The target is a DUF2442 domain-containing protein from Bacteroidota.

Target sequence: MKNIIPYLKSATALPGYNLLVEFEDGIKGMIDLSAWKGKGVFQYWNDENNFKHFTITSDKKIEWNEDIDMDPDAFYLKLIGKTFEEYAGNKQLLRYSD

Starting nanobody, numbered sequentially along the chain: QVQLQESGGGLVQAGGSLRLSCAASGSVSGLNFMGWYRQAPGKEREFVATISLRGRTGYADSVKGRFTISRDNAKNTVYLQMNSLKPEDTAVYYCAVSEGFIGRSVEAAEYWGQGTQVTVSS

Predicted starting complex, target first:
Amino acid sequence: MKNIIPYLKSATALPGYNLLVEFEDGIKGMIDLSAWKGKGVFQYWNDENNFKHFTITSDKKIEWNEDIDMDPDAFYLKLIGKTFEEYAGNKQLLRYSD
Amino acid sequence: QVQLQESGGGLVQAGGSLRLSCAASGSVSGLNFMGWYRQAPGKEREFVATISLRGRTGYADSVKGRFTISRDNAKNTVYLQMNSLKPEDTAVYYCAVSEGFIGRSVEAAEYWGQGTQVTVSS
């Protein structure tokens, strides 16, 4: 796959189980994860300090523990309001025009 | 609301191959996680394989090296190529997706298909 979504640059926990995320192309926004709190393995987040303590891995995923990780690519698409197909097609065109 | 339609199950002899497909439709923008799970008679549903939007994969140890997950993001379709099938692989295989998380746990899945039967005879 030649077209990739920009990698996550930073993430900051905010009140109410929100993450403020910024991607390497400068896209920034808030992602609400509160719907997951208390469900199964996400009972780990019932202690809000556990929600706040995550790692951005070397391959740019967000990881809370061995059971809870996420790939933030879908968050990027949500923030820009595009499907992956729409984004991948546009990125190919932009890439060639550089 | 997301609807999932599995296909490709069936009866196959040990050592054989099958390819499962699952198409997601409805409100499918931003599906972060697509995966396969299975449930054998009398057992709990278990993780088989997962694939992220970017193509990162994970596999249960019992299928590693024999099964390959892939996805076509333009079609919101996930596939499971199952090779070197064993009688122990007999189960109902479920497609699952999530907008939120990419994870190996059953709780990460938001939407489930109805399942497709895979039967491996000796």
């Amino acid at each position: 796959m030649k077209n990739i979504i920009p990698y996550l640059k930073s993430a900051t926990a905010l009140p109410g189980y929100n993450l403020l995320v910024e991607f390497e192309d400068g896209i920034k926004g808030m992602i609400d994860l509160s719907a997951w709190k208390g469900k199964g393995v996400f009972q780990y987040w019932n202690d809000e300090n556990n929600f706040k303590h995550f790692t951005i891995t070397s391959d740019k995923k967000i990881e809370w523990n061995e059971d809870i990780d996420m790939d933030p690519d879908a968050f990027y698409l949500k923030l820009i309001g595009k499907t992956f197909e729409e984004y991948a097609g546009n990125k190919q065109l932009l890439r060639y025009s550089d | 609301q997301v609807q999932l339609q599995e296909s490709g199950g069936g009866l196959v002899q040990a050592g054989g191959s099958l390819r499962l497909s699952c198409a997601a439709s409805g409100s499918v923008s931003g599906l972060n996680f697509m995966g396969w799970y299975r449930q054998a008679p009398g057992k709990e549903r278990e993780f088989v394989a997962t694939i992220s939007l970017r193509g990162r994969t994970g596999y249960a140890d019992s299928v590693k090296g024999r099964f390959t997950i892939s996805r076509d993001n333009a079609k919101n379709t996930v596939y499971l190529q199952m090779n070197s099938l064993k009688p122990e692989d007999t189960a109902v295989y479920y497609c699952a997706v999530s907008e939120g998380f990419i994870g190996r746990s059953v709780e990460a899945a938001e939407y489930w298909g109805q399942g497709t039967q895979v039967t491996v005879s000796s």

All structures and binding outcomes here were predicted computationally, and none was measured in an experiment.

## Variant 1

L31N + R54L + F101K loosened the predicted hold relative to the starting design, the first template. The variant could not be placed reliably on the target. In the template, CDR1's L31 had no steady contact, while CDR2's R54 formed a salt bridge with target D73, touched target Y7 and hydrogen-bonded to the target's I5 backbone. CDR3's F101 lay against target L33, W36 and M70, a hydrophobic patch that probably suited lysine poorly.

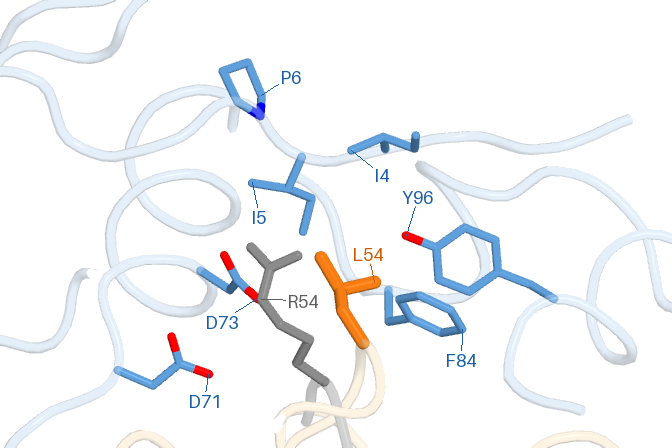
R54L near target I5, D71 and D73, with the old side chain gray, the new one orange and target residues blue. Throughout, dashed lines are the polar contacts of just the one model drawn; the discussion ignores those that don't recur across predictions.

## Variant 2

When S52K + L53S + G103S was present, the modelled grip weakened, and no dependable pose emerged. In CDR2, S52 had hydrogen-bonded to target D71 and L53 had rested on target F84; CDR3's G103 only grazed target D69. Lysine may have been too long for the first site, and serine too small and polar for the second.

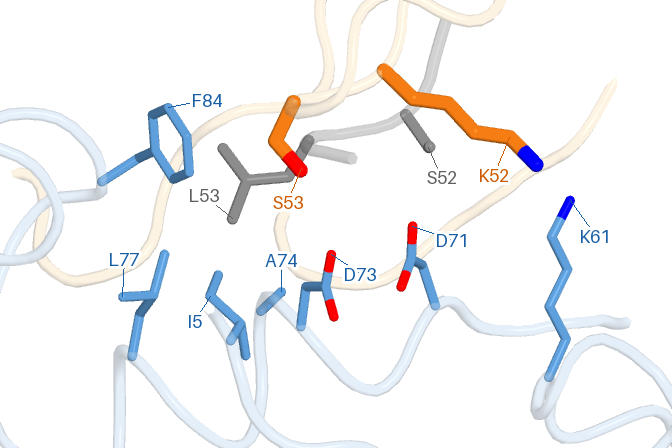
L53S and S52K near target D71, D73 and F84.

## Variant 3

With G30I + F101M + E110V, the binder was expected to bind less tightly. Its position was uncertain, leaving only the old contacts as clues. The mutations added bulk where G30 skimmed target A74, removed the F101 ring from the hydrophobic patch, and shortened a side chain that had leaned on target W36.

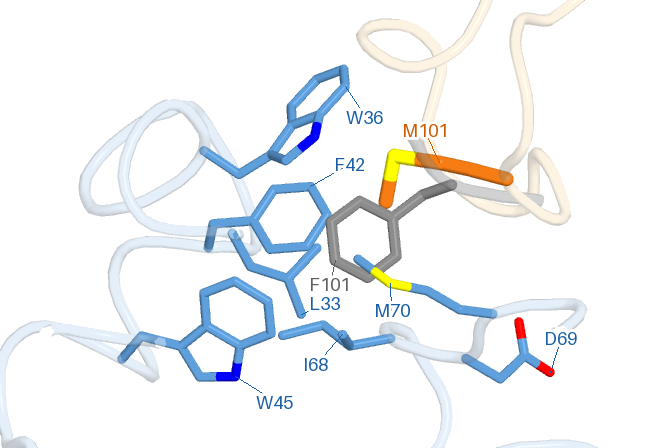
F101M near target L33, W36 and M70.

## Variant 4

The binder carrying R54K + F101R + E110L was a weaker predicted hit, without a convincing pose. Lysine kept the positive charge that had paired with target D73, but arginine brought a charge to the nonpolar surface under F101. That mismatch was a plausible cause, though the altered contact with target W36 at binder position 110 could also have mattered.

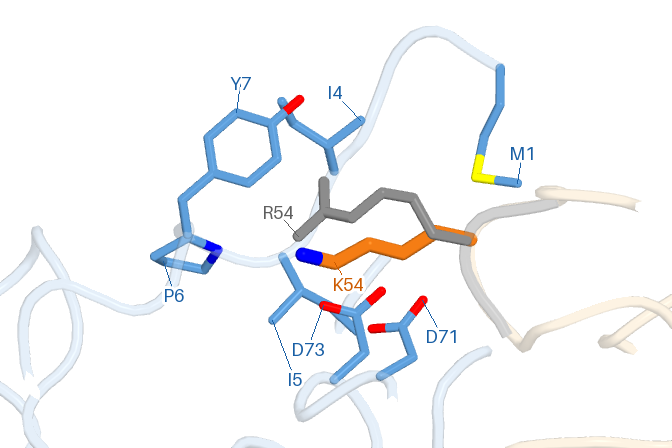
R54K near target I5, Y7 and D73, with the variant laid onto the earlier design's pose.

## Variant 5

The R54Y + R56Y + I102V variant's predicted affinity decreased, and its placement was unreliable. CDR2's R56 had formed salt bridges with target D59 and D71, and valine trimmed I102, which had touched target M70. Removing both arginines probably left CDR2 poorly matched to an acidic surface.

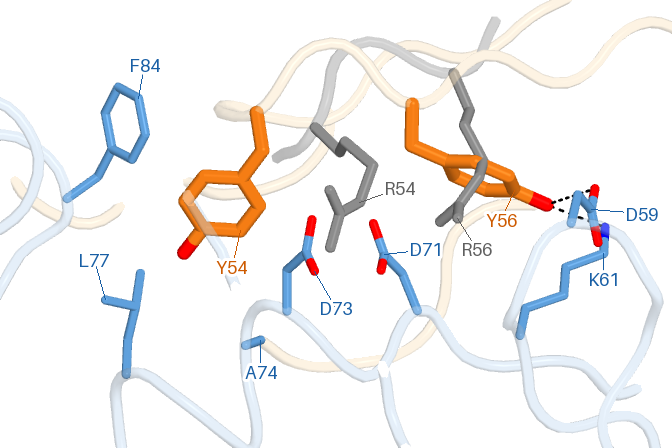
R54Y and R56Y near target D59, K61, D71 and D73.

## Variant 6

S52T + R54I + F101L was tried, and modelled binding dropped, again with no trustworthy pose. Threonine kept a hydroxyl where S52 had bonded to target D71, and leucine kept position 101 nonpolar. Isoleucine, however, could offer target D73 neither a charge nor a side-chain hydrogen bond, which may have been the costlier change.

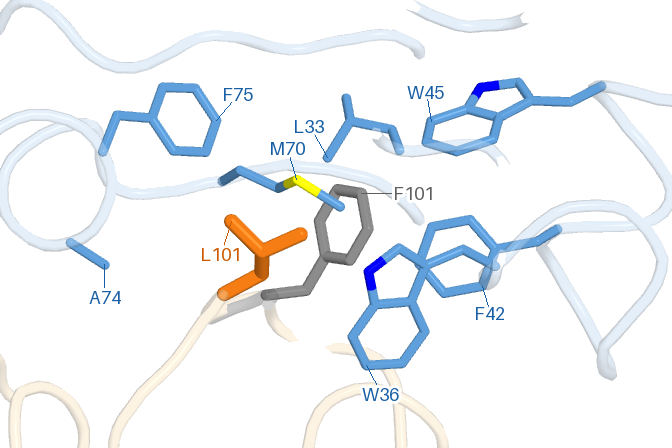
F101L near target L33, W36, M70 and F75.

## Variant 7

G30N + N32L + L53I tightened the predicted hold, and this variant became the template. In CDR1, N30 reached target T83 and hydrogen-bonded to the target's F84 backbone. L32 gave up asparagine's bond to the target's D71 backbone and settled against target A74, L77 and F84, a nonpolar surface suited to leucine. I53 stayed on target F84.

Binder S29 and E107 also gained hydrogen bonds to the backbones of target E85 and V41, respectively. A closer fit of CDR1 probably helped, though no mutation was tested alone.

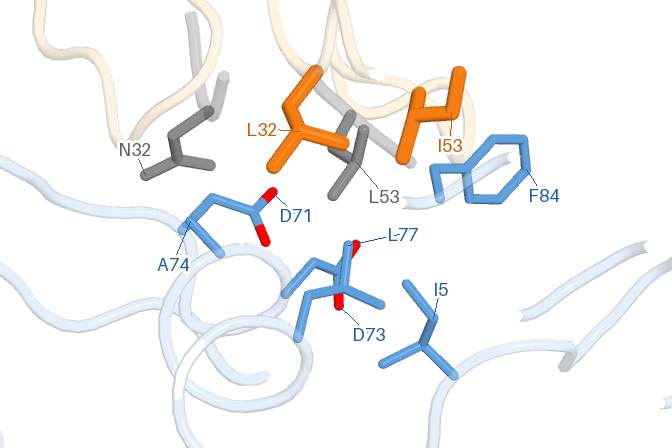
L53I and N32L near target A74, L77 and F84.

## Variant 8

Once S29E + L32E + I102L was introduced, the computed grip loosened sharply and the pose became uncertain. S29 had lain against target E85, so glutamate there risked repulsion. L32E put another charge where leucine had met target A74, L77 and F84. Both seemed likelier causes than the conservative swap of I102, which had only brushed target D69 and M70.

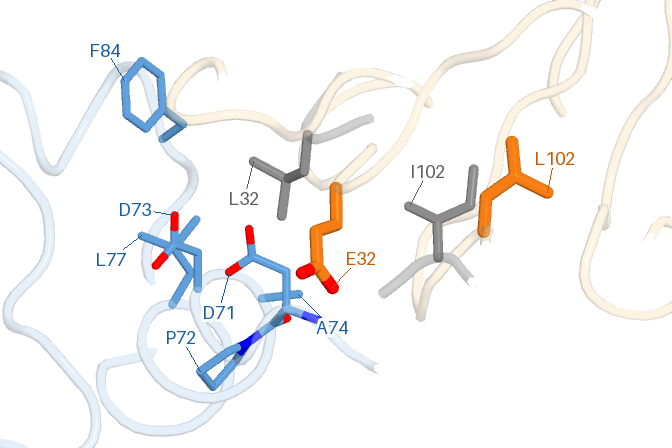
L32E and I102L, with target A74, L77 and F84 drawn.

## Variant 9

With F33L + R54S + I102S, the binder was expected to bind more tightly, and all three mutations entered the template. Binder L33 touched target D71, as phenylalanine had. S54 traded arginine's salt bridge and its contacts with target I5 and Y7 for hydrogen bonds to target N3 and D73. S102 replaced a glancing contact with a hydrogen bond to the target's D69 backbone.

Small hydroxyl side chains seemed to suit these polar sites, and R54 had proved dispensable. The gain came even though binder D61 moved close to the like-charged target E66.

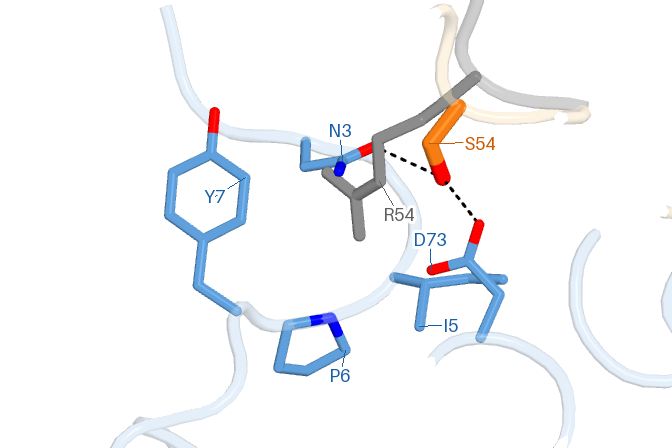
R54S near target N3, I5, Y7 and D73.

## Variant 10

The binder with L33D + I53T + S54R was a far weaker predicted hit than the template, and its pose shifted. D33 placed a negative charge beside target D71. T53 hydrogen-bonded to target N3 and D73 but lost isoleucine's contact with target F84. R54 regained its salt bridge with target D73, yet charge repulsion and lost nonpolar packing probably outweighed it.

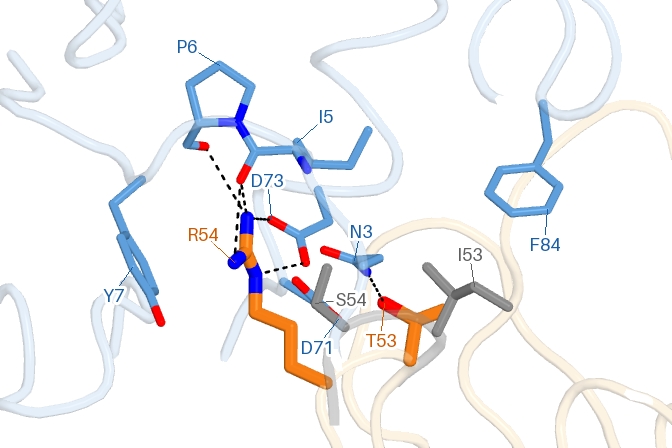
S54R and I53T near target N3, D73 and F84.

## Variant 11

The S52T + F101W + R104S variant's predicted affinity fell steeply, also with a shift in pose. T52 gained a hydrogen bond to target D73. W101 reached target I31 and K78 but lost target L33 and M70, along with a backbone bond to target D71. In CDR3, S104 still hydrogen-bonded to target D69, without arginine's salt bridge. The larger ring may have displaced the loop just as its electrostatic anchor was removed.

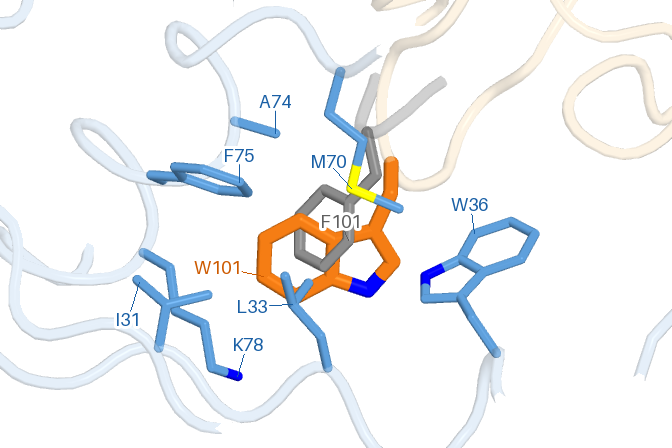
F101W near target I31, W36, F75 and K78.

## Variant 12

S29T + L32Y + G100L was tried, and modelled binding dropped markedly. T29 lost serine's backbone pairing with target E85. Y32 kept target A74 and L77 but no longer met target F84, while L100, like glycine before it, made only faint contact. Binder R56 also lost packing against target D59, K61 and P72. The added bulk may have disturbed how the loops sat.

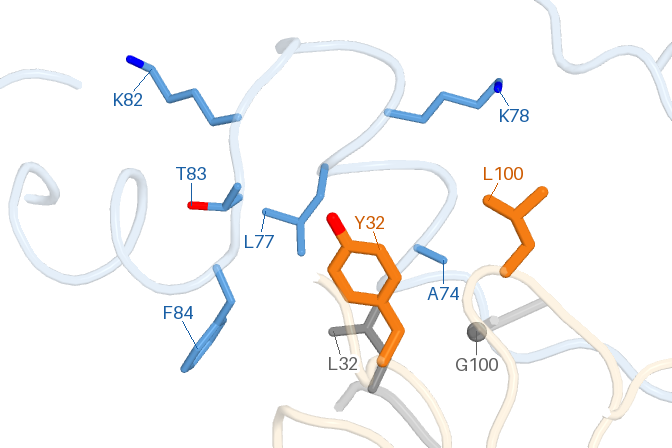
L32Y and G100L near target A74, L77, K78 and F84.

## Variant 13

L32G + F101P + E107S left the predicted hold tighter, making this the new template. G32 had no steady contact, and P101 retained only target F75 from phenylalanine's broad footprint. S107, replacing a glutamate that skimmed the surface, hydrogen-bonded to the target's V41 backbone and touched target F42. Binder S102 took over the backbone pairing with target D71 from position 101, and S52 bonded to target D73.

The contacts only partly explained a gain that came with so much lost packing. Proline may have stiffened CDR3 in a favorable shape.

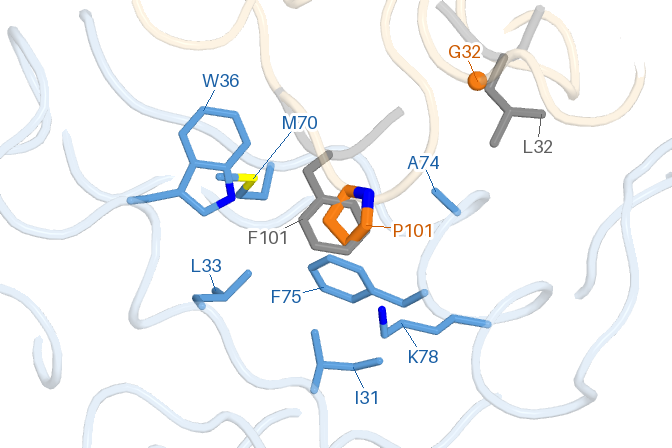
F101P and L32G, with target W36, M70, A74 and F75 drawn.

## Variant 14

With P101E + S102M + R104H present, the computed grip slackened greatly. E101 formed a salt bridge with target K78 and paired with the target's D71 backbone, while M102 lost that pairing and lay against target W36 and F42. H104 kept hydrogen bonds to target E66 and D69 but lacked arginine's salt bridges with target E63 and D69. Histidine, shorter and mostly neutral, probably served this acidic patch poorly, and losing proline may have relaxed the loop.

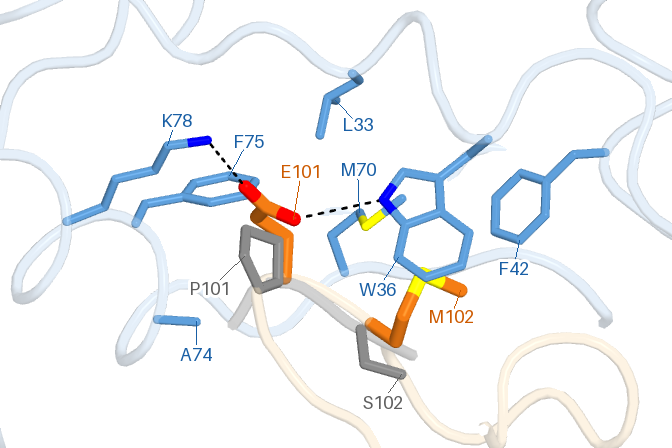
P101E and S102M near target W36, F42, F75 and K78.

## Variant 15

With T57I + R104G + A108V, the binder was expected to bind far less tightly, and no reliable pose was found. T57 had made no steady contact. Glycine removed the side chain that engaged target E63 and D69, and valine may have crowded the site where A108 met target W36 and F42. Every replacement of R104 had accompanied a large predicted loss, though always alongside other mutations.

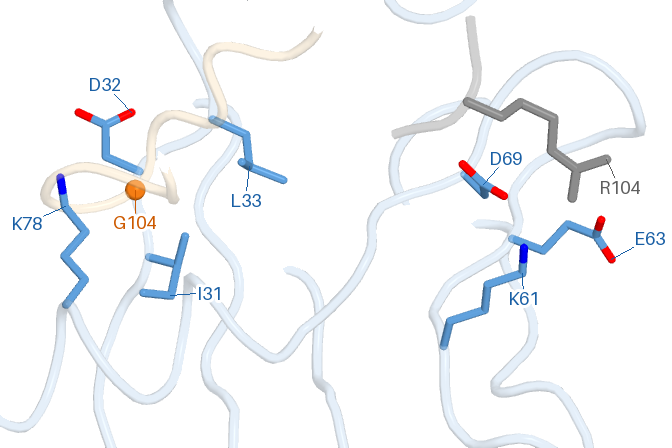
R104G near target K61, E63 and D69, with the variant laid onto the earlier design's pose.

## Variant 16

The binder bearing S52A + I53L + S107I was a much weaker predicted hit. A52 lost the hydrogen bond to target D73, whereas L53 kept its packing on target D73 and F84. I107 touched target G40 in place of serine's contacts with target V41 and F42. Binder P101 gained packing on target W36 and M70, but S102 lost its backbone pairing with target D71. The extra nonpolar contact apparently could not replace well-placed hydrogen bonds.

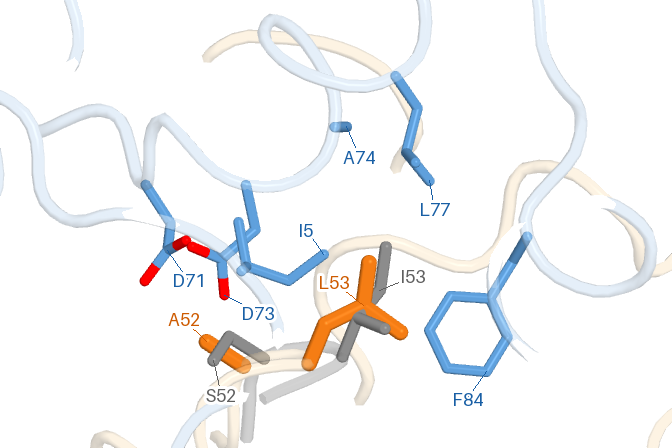
I53L and S52A near target D71, D73 and F84.

## Variant 17

The L33N + R56N + G103H variant's predicted affinity decreased sharply, and its position could not be settled. Binder L33 had rested on target D71, and G103 had grazed target D69 and M70, where histidine may not have fitted. R56 had bonded to the target's D59 backbone, touched target K61 and formed a salt bridge with target D73. Asparagine probably lacked the reach and charge to do the same.

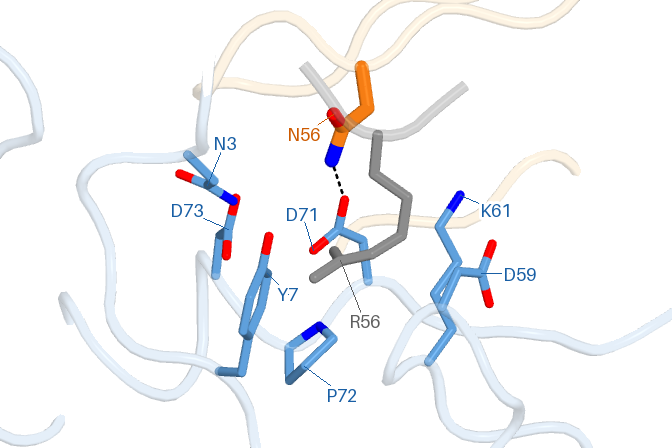
R56N near target D59, K61 and D73.

## What the predictions favor

Variant 13 was the best design overall, with a confidently modelled interface and far better predicted binding than the start. It carried G30N + N32G + F33L + L53I + R54S + F101P + I102S + E107S.

Final sequence: QVQLQESGGGLVQAGGSLRLSCAASGSVSNLGLMGWYRQAPGKEREFVATISISGRTGYADSVKGRFTISRDNAKNTVYLQMNSLKPEDTAVYYCAVSEGPSGRSVSAAEYWGQGTQVTVSS

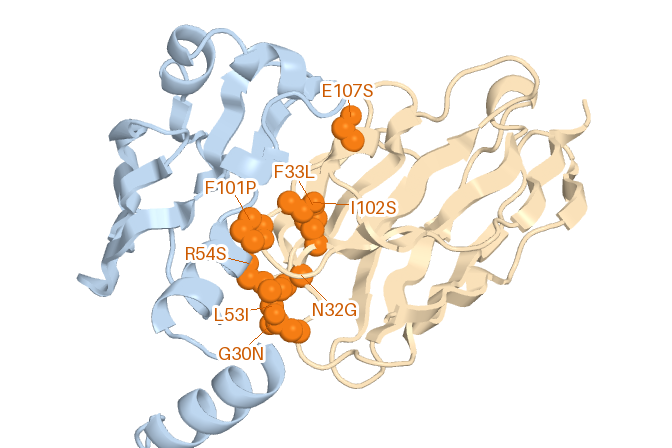
The final complex, with the target pale blue, the binder pale orange and side chains that differ from the start shown as orange spheres.

Because mutations always came in groups, the preferences at individual positions remained inferences. The predictions favored long, positive side chains facing the target's acidic residues: binder R56 at target D73, and binder R104 at target E63 and D69. They also favored small hydrogen-bonding residues, with binder S52 and S54 at target D73, S102 paired with the target's D71 backbone, and S107 at the target's V41 backbone.

The favored nonpolar contacts were compact: binder I53 on target F84, P101 on target F75, A108 on target W36 and F42, and L33 against target D71. The predictions argued against acidic residues at binder positions 29, 32 and 33, large aromatics at 32, tryptophan or charged residues at 101, polar residues at 53, and removing the arginine at 56 or 104.